Q: The target is an immunity protein Imm33 domain-containing protein from Neisseriaceae.

Target sequence: MNTFAQALSHALDRCIAARTVYNQGDAVGFLYREEPVFEHDSGWRFFSGEESDEYAADPANFTVCSVSEIVQANPAVAPLLEQPAGGAWEADGEGGFRTVDDWQPQD

Starting minibinder sequence: SLPNGEMSKAFYLFVVLYTAVEQGQGKAMVEKLVPLLGKKELASLRESKERFKAYAGEKDHGKTAENLEILIKKVEKKVAQ

Structure prediction before any mutation:
Amino acid sequence: MNTFAQALSHALDRCIAARTVYNQGDAVGFLYREEPVFEHDSGWRFFSGEESDEYAADPANFTVCSVSEIVQANPAVAPLLEQPAGGAWEADGEGGFRTVDDWQPQD
Amino acid sequence: SLPNGEMSKAFYLFVVLYTAVEQGQGKAMVEKLVPLLGKKELASLRESKERFKAYAGEKDHGKTAENLEILIKKVEKKVAQ
């Protein structure tokens, strides 16, 4: 039951994206994956990487959207989407991404 | 500038709620979120509400804060039983 429900929820994948990416069209420059928080949540979180601390502290600057929308606008993230929760990546300046060492999610 | 320090469960719920409010579905989303929350989330929810109220000059921010207040009250009632 739980495994089937998790697989179905994953197939309907949602994510959270900063509105710099989603509304303003900036490229994804930082992303991480955590354990899903809600049904249909892939755990993916997408950022431009240039958000100020003040901007990032306001939930209104983020949106729930589909992972496919992000990938369509940012195809370079696609190879990372198989990675399990717990990792973080940043743009490497050459069209790809590198692992961010020492990244830890906060509760 | 890493946002990971502010990505509490309550922050995610607020993002989900704000998105739903933009779509006119705030009350429906509150009902979906109540079963997912308990006593341990209340402090974070209250903190997030206060952060959101700091930006309440915009219409959607105000509506979202109102729905978050309703959510908090429903969770409080749930955990008091």
């Amino acid at each position: 039951m739980n495994t089937f429900a998790q697989a179905l929820s994953h197939a309907l994948d949602r994510c959270i994206a900063a509105r710099t990416v989603y509304n303003q069209g900036d490229a994804v420059g930082f992303l991480y994956r955590e354990e899903p928080v809600f049904e249909h949540d892939s755990g993916w979180r997408f950022f431009s990487g240039e958000e100020s601390d003040e901007y990032a502290a306001d939930p209104a600057n983020f949106t729930v959207c589909s992972v496919s929308e992000i990938v369509q606008a940012n195809p370079a993230v696609a190879p990372l989407l198989e990675q399990p929760a717990g990792g973080a990546w940043e743009a490497d300046g050459e069209g790809g991404f590198r692992t961010v060492d020492d990244w830890q999610p906060q509760d | 500038s890493l946002p990971n320090g502010e990505m509490s469960k309550a922050f995610y719920l607020f993002v989900v709620l704000y998105t739903a409010v933009e779509q006119g579905q705030g009350k429906a989303m509150v009902e979906k979120l109540v079963p997912l929350l308990g006593k341990k989330e209340l402090a974070s929810l209250r903190e997030s509400k206060e952060r959101f109220k700091a930006y309440a000059g915009e219409k959607d921010h105000g509506k979202t804060a109102e729905n978050l207040e309703i959510l908090i009250k429903k969770v409080e009632k749930k955990v008091a039983q």

A: All the structures and binding outcomes discussed here are computed predictions, not laboratory measurements.

Q: Is proline in place of the binder's Leu33 likely to hurt the interaction?

A: Yes, it is predicted to hurt. Leu33, in the second helix, has no lasting contact with the target, yet the variant cannot be placed reliably. Proline lacks the backbone hydrogen that a helix needs, so it may disturb the binder's own fold.

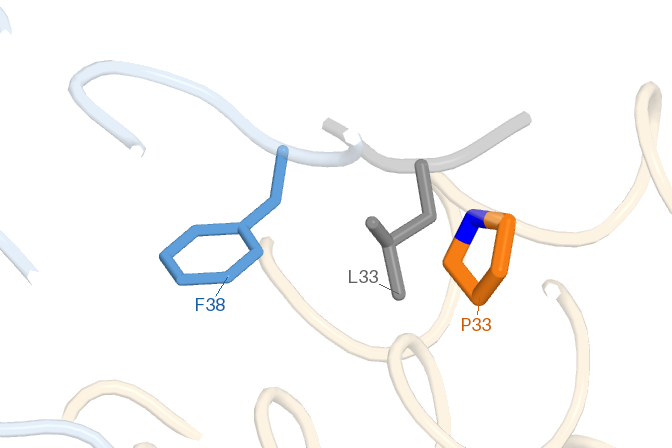
Proline in place of Leu33, shown with target Phe38; the old side chain is gray, the new one orange and the target's residues blue. In every panel, a dashed line is a polar contact in that particular model; the discussion ignores those that don't recur across predictions.

Q: Is isoleucine in place of Phe11, together with alanine in place of Val16, favourable or unfavourable?

A: Unfavourable, as modelled. Both sit in the first helix, where Phe11 rests against the target's Ala57, Asp58, Pro59 and Phe62, and Val16 against its Phe38 and Val64. The variant's binding position is uncertain. Both edits remove hydrophobic surface, but their effects cannot be separated here.

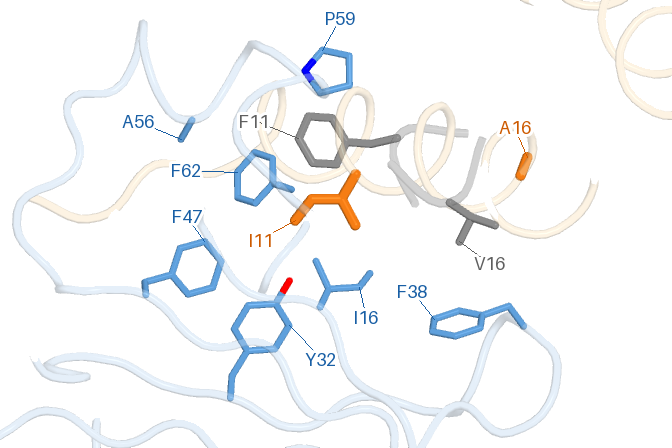
Isoleucine in place of Phe11 and alanine in place of Val16, with target Phe38, Pro59 and Phe62.

Q: What's the likely effect of lysine in place of Val15?

A: A predicted loss in binding. Val15, on the first helix, nestles among the target's Ile16, Pro59, Phe62 and Thr63. No dependable complex emerges with lysine, whose long, charged side chain probably fits poorly in this largely nonpolar spot.

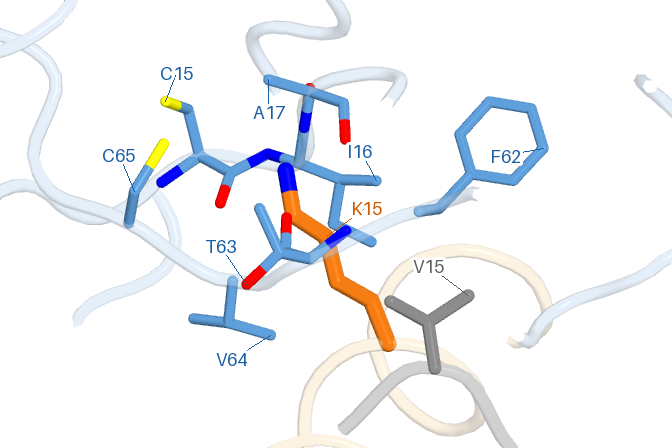
Lysine in place of Val15, overlaid on the earlier design's pose, with target Ile16, Phe62 and Thr63.

Q: Do methionine in place of Leu13 and tyrosine in place of Val15 make a better or a worse binder?

A: A worse one, by prediction. Leu13 makes no consistent target contact from the first helix, whereas Val15 lies within the interface. Crowding by tyrosine is a plausible cause, but the edits come together and the variant's contacts are unresolved.

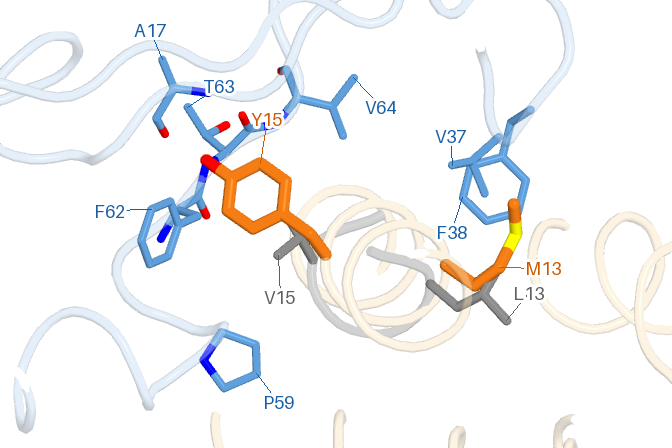
Methionine in place of Leu13 and tyrosine in place of Val15, overlaid on the earlier pose, with target Val37, Pro59 and Phe62.

Q: Does alanine in place of Ser8 improve binding?

A: No, it is computed to be roughly neutral. Neither residue engages the target consistently from this loop position, so the serine hydroxyl seems dispensable. The starting sequence remains the best design so far.

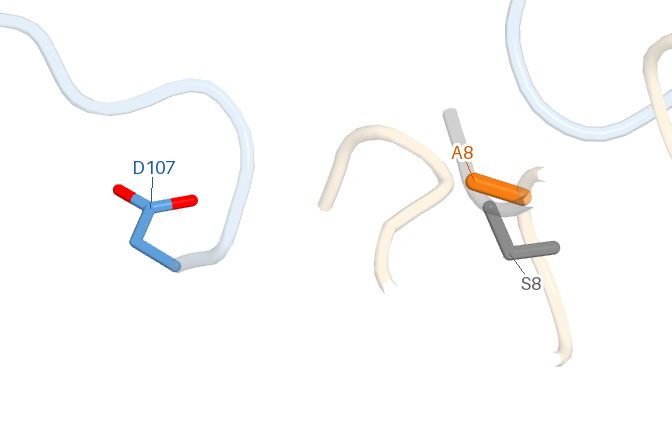
Alanine in place of Ser8, with target Asp107.

Q: Does isoleucine in place of Phe11, on its own, strengthen, weaken or preserve binding?

A: It weakens predicted binding, even with the binder's Val16 intact. The variant has no reliable placement. A branched isoleucine probably cannot cover the target's surface from Ala57 to Phe62 as the broad, flat ring does.

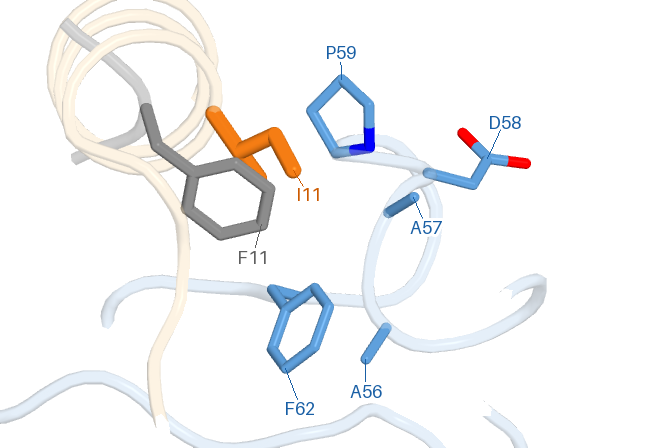
Isoleucine in place of Phe11, with target Ala57, Asp58, Pro59 and Phe62.

Q: Is alanine in place of Val15 likely to hurt the interaction?

A: No, it is expected to stay about the same. The binder shifts, and alanine only grazes the target's Pro59 and Val64, giving up valine's closer fit. This position seems to tolerate a smaller side chain, but the edit is not carried forward.

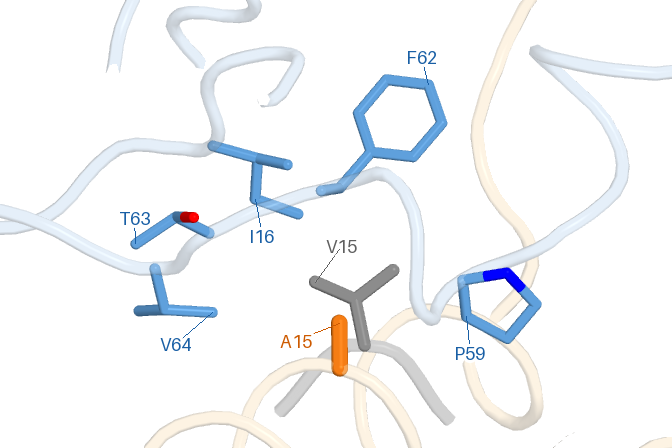
Alanine in place of Val15, with target Ile16, Pro59, Phe62 and Val64.

Q: State whether histidine in place of Thr19 is favourable or unfavourable.

A: Neither; the prediction looks neutral. Thr19, on the first helix, leans against the target's Val64 and hydrogen-bonds to its backbone. Histidine can also form hydrogen bonds, but its placement is too uncertain to say whether it does here. Threonine stays.

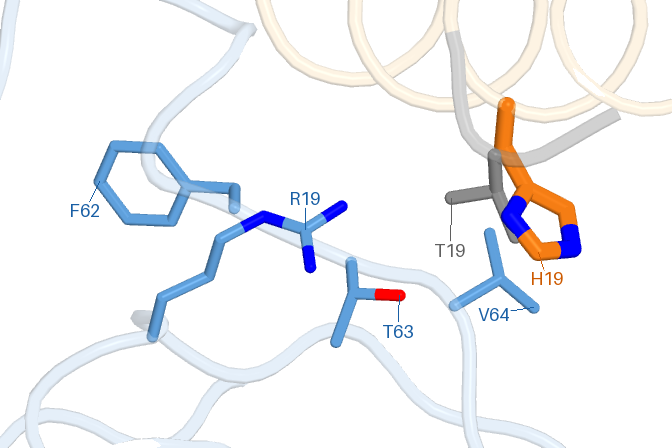
Histidine in place of Thr19, with target Arg19, Thr63 and Val64.

Q: What's the likely effect of leucine in place of Thr19?

A: A loss in modelled binding. The variant settles into no trustworthy arrangement. Leucine's side chain cannot hydrogen-bond to the backbone of target Val64, and extra hydrophobic surface apparently does not compensate.

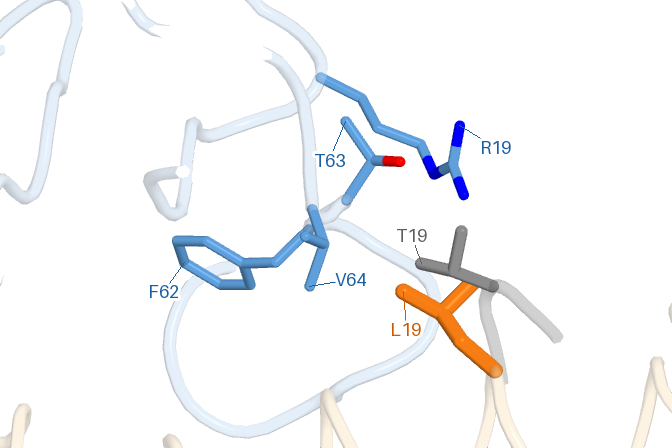
Leucine in place of Thr19, with target Arg19, Thr63 and Val64.

Q: Does asparagine in place of Phe52 make this a better or a worse binder?

A: Neither; it is predicted to stay comparable. Neither residue holds a contact with the target from this third-helix position. Elsewhere, the binder's Glu6 comes close to the target's Glu34, also negatively charged, with no evident net cost. Phe52 is retained.

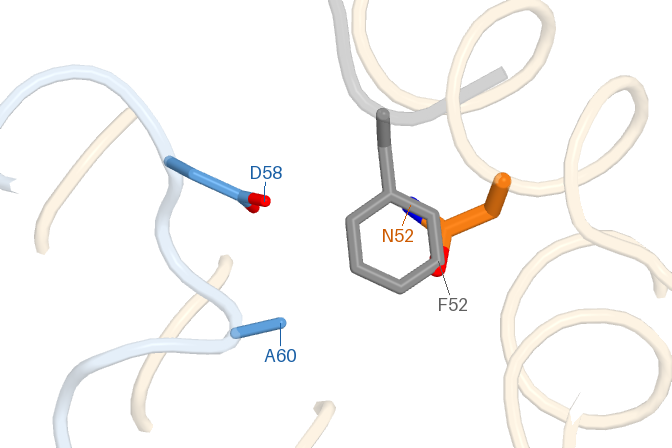
Asparagine in place of Phe52, with target Asp58 and Ala60.

Q: Does leucine in place of Phe11 improve binding?

A: No, it makes computed binding worse. Like isoleucine, leucine leaves the complex poorly defined. Hydrophobicity alone seems insufficient against the target's Pro59 and Phe62, whose rings are natural partners for an aromatic side chain.

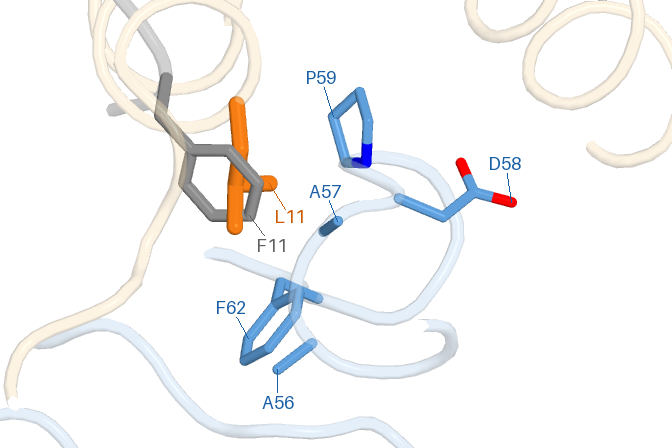
Leucine in place of Phe11, with target Ala57, Pro59 and Phe62.

Q: What is your best estimate for tyrosine in place of Val15 alone: does it strengthen, weaken or preserve binding?

A: Weakens, by this prediction. Even with the binder's Leu13 unchanged, no convincing placement appears. Since alanine is tolerated while lysine and tyrosine are not, room beside the target's Ile16 and Phe62 is probably limited.

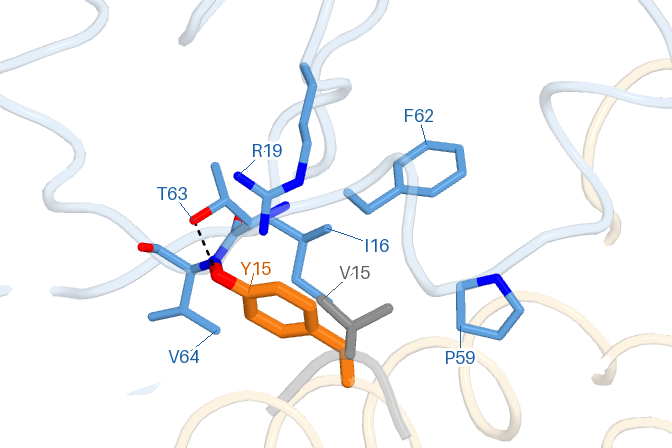
Tyrosine in place of Val15, with target Ile16, Pro59, Phe62 and Thr63.

Q: Is phenylalanine in place of Thr19 likely to hurt the interaction?

A: Yes, it is expected to. The ring cannot supply threonine's hydrogen bond to target Val64, and its own contacts are uncertain. With histidine neutral and both nonpolar replacements worse, polarity may matter more than size here. The starting sequence is still the best design so far.

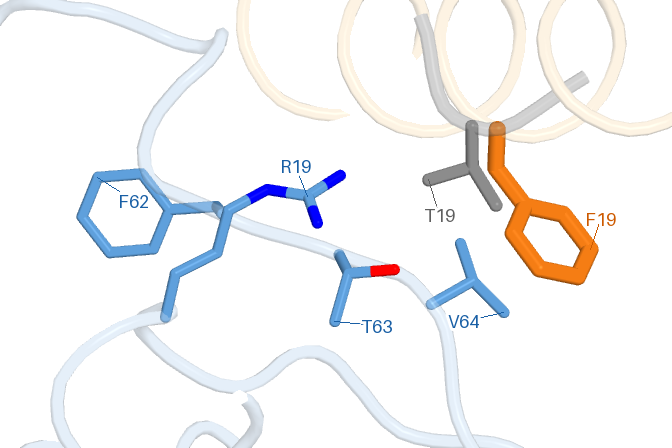
Phenylalanine in place of Thr19, with target Arg19, Phe62 and Val64.

Q: Is methionine in place of Asn4 favourable or unfavourable?

A: Favourable, as predicted. Asn4, in the binder's opening loop, only brushes the target's Gln106. Methionine reaches the target's Phe30, Tyr32, Phe47 and Ala56, a largely aromatic patch that plausibly suits its flexible, nonpolar chain.

The binder also shifts. Its Met7 gains contact with target Ile16 and Arg45, while its Tyr12 meets target Phe38 but loses hydrogen bonds to target Tyr32 and Glu34. This variant becomes the best design so far.

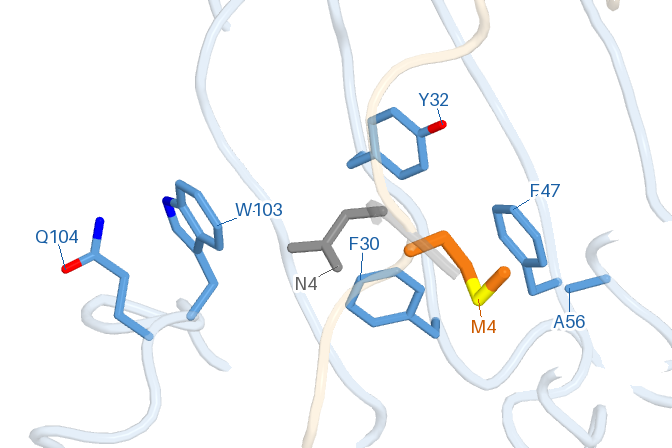
Methionine in place of Asn4, with target Phe30, Tyr32, Phe47 and Ala56.

Q: What's the likely effect of glutamate in place of Met7 together with asparagine in place of Tyr12?

A: No real change in predicted binding. Met7, in the opening loop, lies against the target's Ile16, Arg45 and Phe62, whereas glutamate merely skims its Gln106. In the first helix, asparagine keeps Tyr12's contact with target Ile16, loses those with Val37, Phe38 and Asp41, and hydrogen-bonds to Glu34.

The binder moves, bringing its Leu13 onto target Val37 and its Thr19 onto target Val64, while its Tyr55 leaves target Asp58. Gains may offset losses, and neither edit is kept.

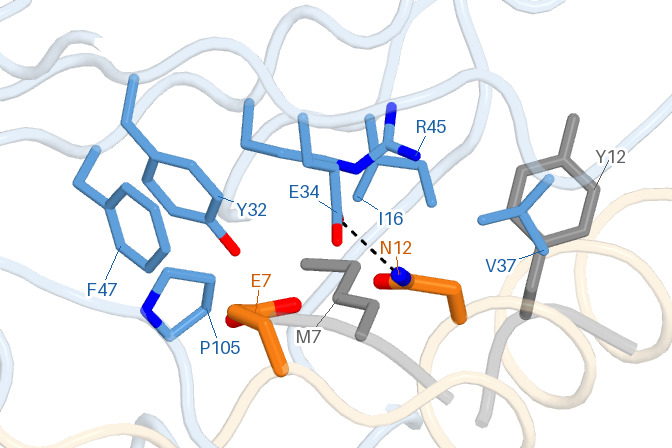
Glutamate in place of Met7 and asparagine in place of Tyr12, with target Ile16, Glu34, Val37 and Arg45.

Q: Does isoleucine in place of Tyr12 make a better or a worse binder?

A: A better binder, as modelled. Isoleucine keeps the contacts with the target's Ile16, Val37 and Phe38 and drops the one with Asp41. A compact, nonpolar side chain may match this hydrophobic patch more closely.

Elsewhere, binder Glu6 settles against target Tyr32 and Trp103, binder Met7 trades target Arg45 for Phe47, and binder Tyr55 parts from target Asp58. Ile12 joins Met4 in the best design so far.

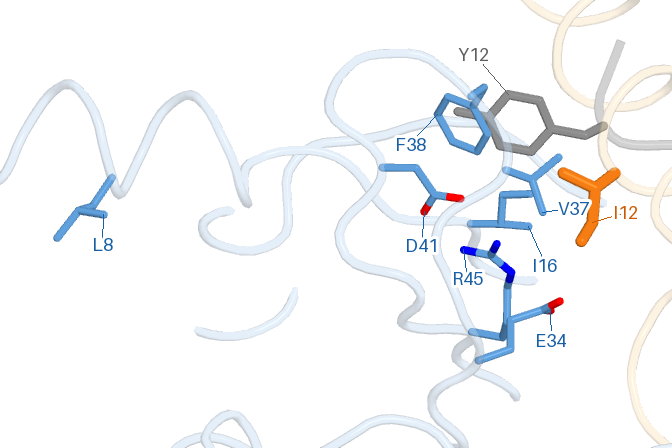
Isoleucine in place of Tyr12, with target Ile16, Val37, Phe38 and Asp41.

Q: Does putting asparagine back in place of Met4 improve binding?

A: No, the prediction is roughly neutral. In this design Met4 has only glancing contact with the target's Ala56 and Trp103, and asparagine similarly skims its Trp103 and Gln104. Methionine no longer sits in its earlier patch, which may be why replacing it costs little. Met4 stays in the best design so far.

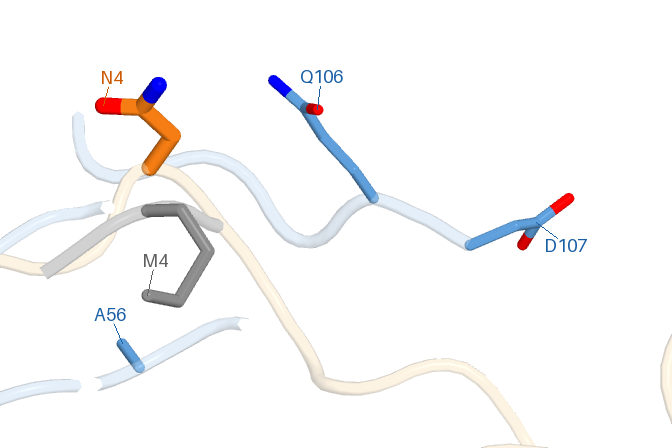
Asparagine in place of Met4, with target Ala56, Gln106 and Asp107.

Q: Does arginine in place of Tyr55 strengthen, weaken or preserve binding?

A: Strengthens, by the computed estimate. Tyr55, in the third helix, has no persistent target contact at this point. Arginine forms a salt bridge with the target's Asp58, and that pairing of opposite charges probably explains the gain. Arg55 is carried forward.

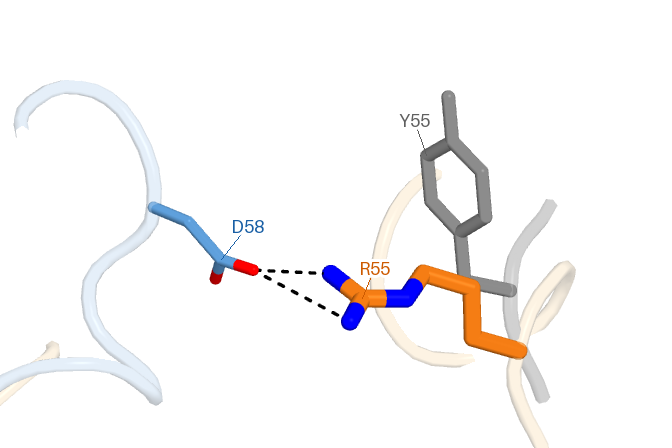
Arginine in place of Tyr55, with target Asp58.

Q: Are asparagine in place of Met4 and alanine in place of Phe14, taken together, likely to hurt the interaction?

A: No, they are predicted to help, and both are kept. The backbone hydrogen bond from binder position 4 moves from the target's Trp103 to its Gln106. In the first helix, alanine touches target Pro59, as Phe14 does before the edit. The binder's Ser1 gains hydrogen bonds to target Asp53 and the backbone of target Glu51, and its Arg51 bonds to the backbone of target Ala57.

Removing the ring may let neighbouring parts of the binder settle closer. However, alanine is never tried alone, and the neutral result for asparagine comes from a design without Arg55, so neither edit can take sole credit.

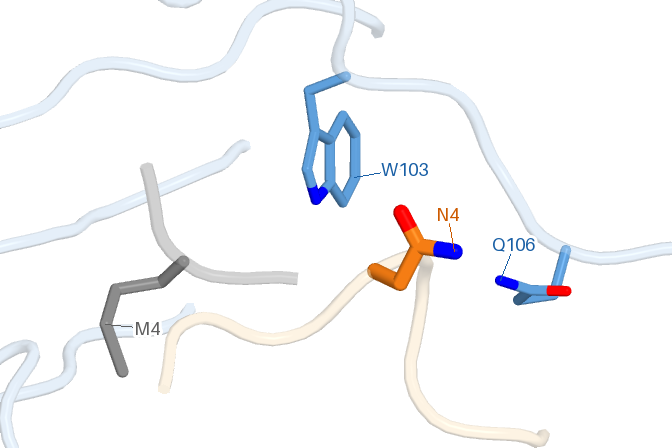
Asparagine in place of Met4, with the old binder overlaid on the new pose and target Trp103 and Gln106 drawn.

Q: Which design is best overall?

A: That last variant, whose predicted binding is far better than the start's and whose interface is modelled with confidence. It carries isoleucine in place of Tyr12, alanine in place of Phe14 and arginine in place of Tyr55, with position 4 back to asparagine.

Final sequence: SLPNGEMSKAFILAVVLYTAVEQGQGKAMVEKLVPLLGKKELASLRESKERFKARAGEKDHGKTAENLEILIKKVEKKVAQ

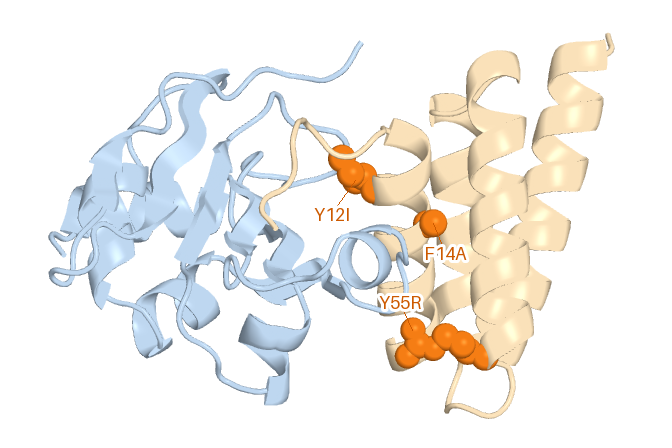
The whole final complex, with the target pale blue, the binder pale orange and the side chains that differ from the start as orange spheres.

Q: What does this target want from a binder?

A: The predictions favour a closely fitted hydrophobic face on the binder's first helix. That means an aromatic Phe11 against target Pro59 and Phe62, a compact Ile12 against target Ile16, Val37 and Phe38, and a small residue, valine or alanine, at position 15. Binder Val16 meets target Phe38 and Val64, though its contribution is not isolated, and alanine suffices at binder position 14.

Around that face, they favour polar partners: binder Thr19 bonding to the backbone of target Val64, and binder Arg55 pairing with target Asp58 and hydrogen-bonding to target Asn61. The final model also has salt bridges from binder Glu22 to target Arg19 and from binder Lys32 to target Glu39, neither probed by an edit. The binder's opening loop covers the target's Phe30, Tyr32 and Phe47, although the benefit of methionine at position 4 seems to depend on the rest of the design.

The predictions argue against leucine or isoleucine at binder position 11, long or bulky side chains at 15, large nonpolar ones at 19, and proline at 33, in the second helix.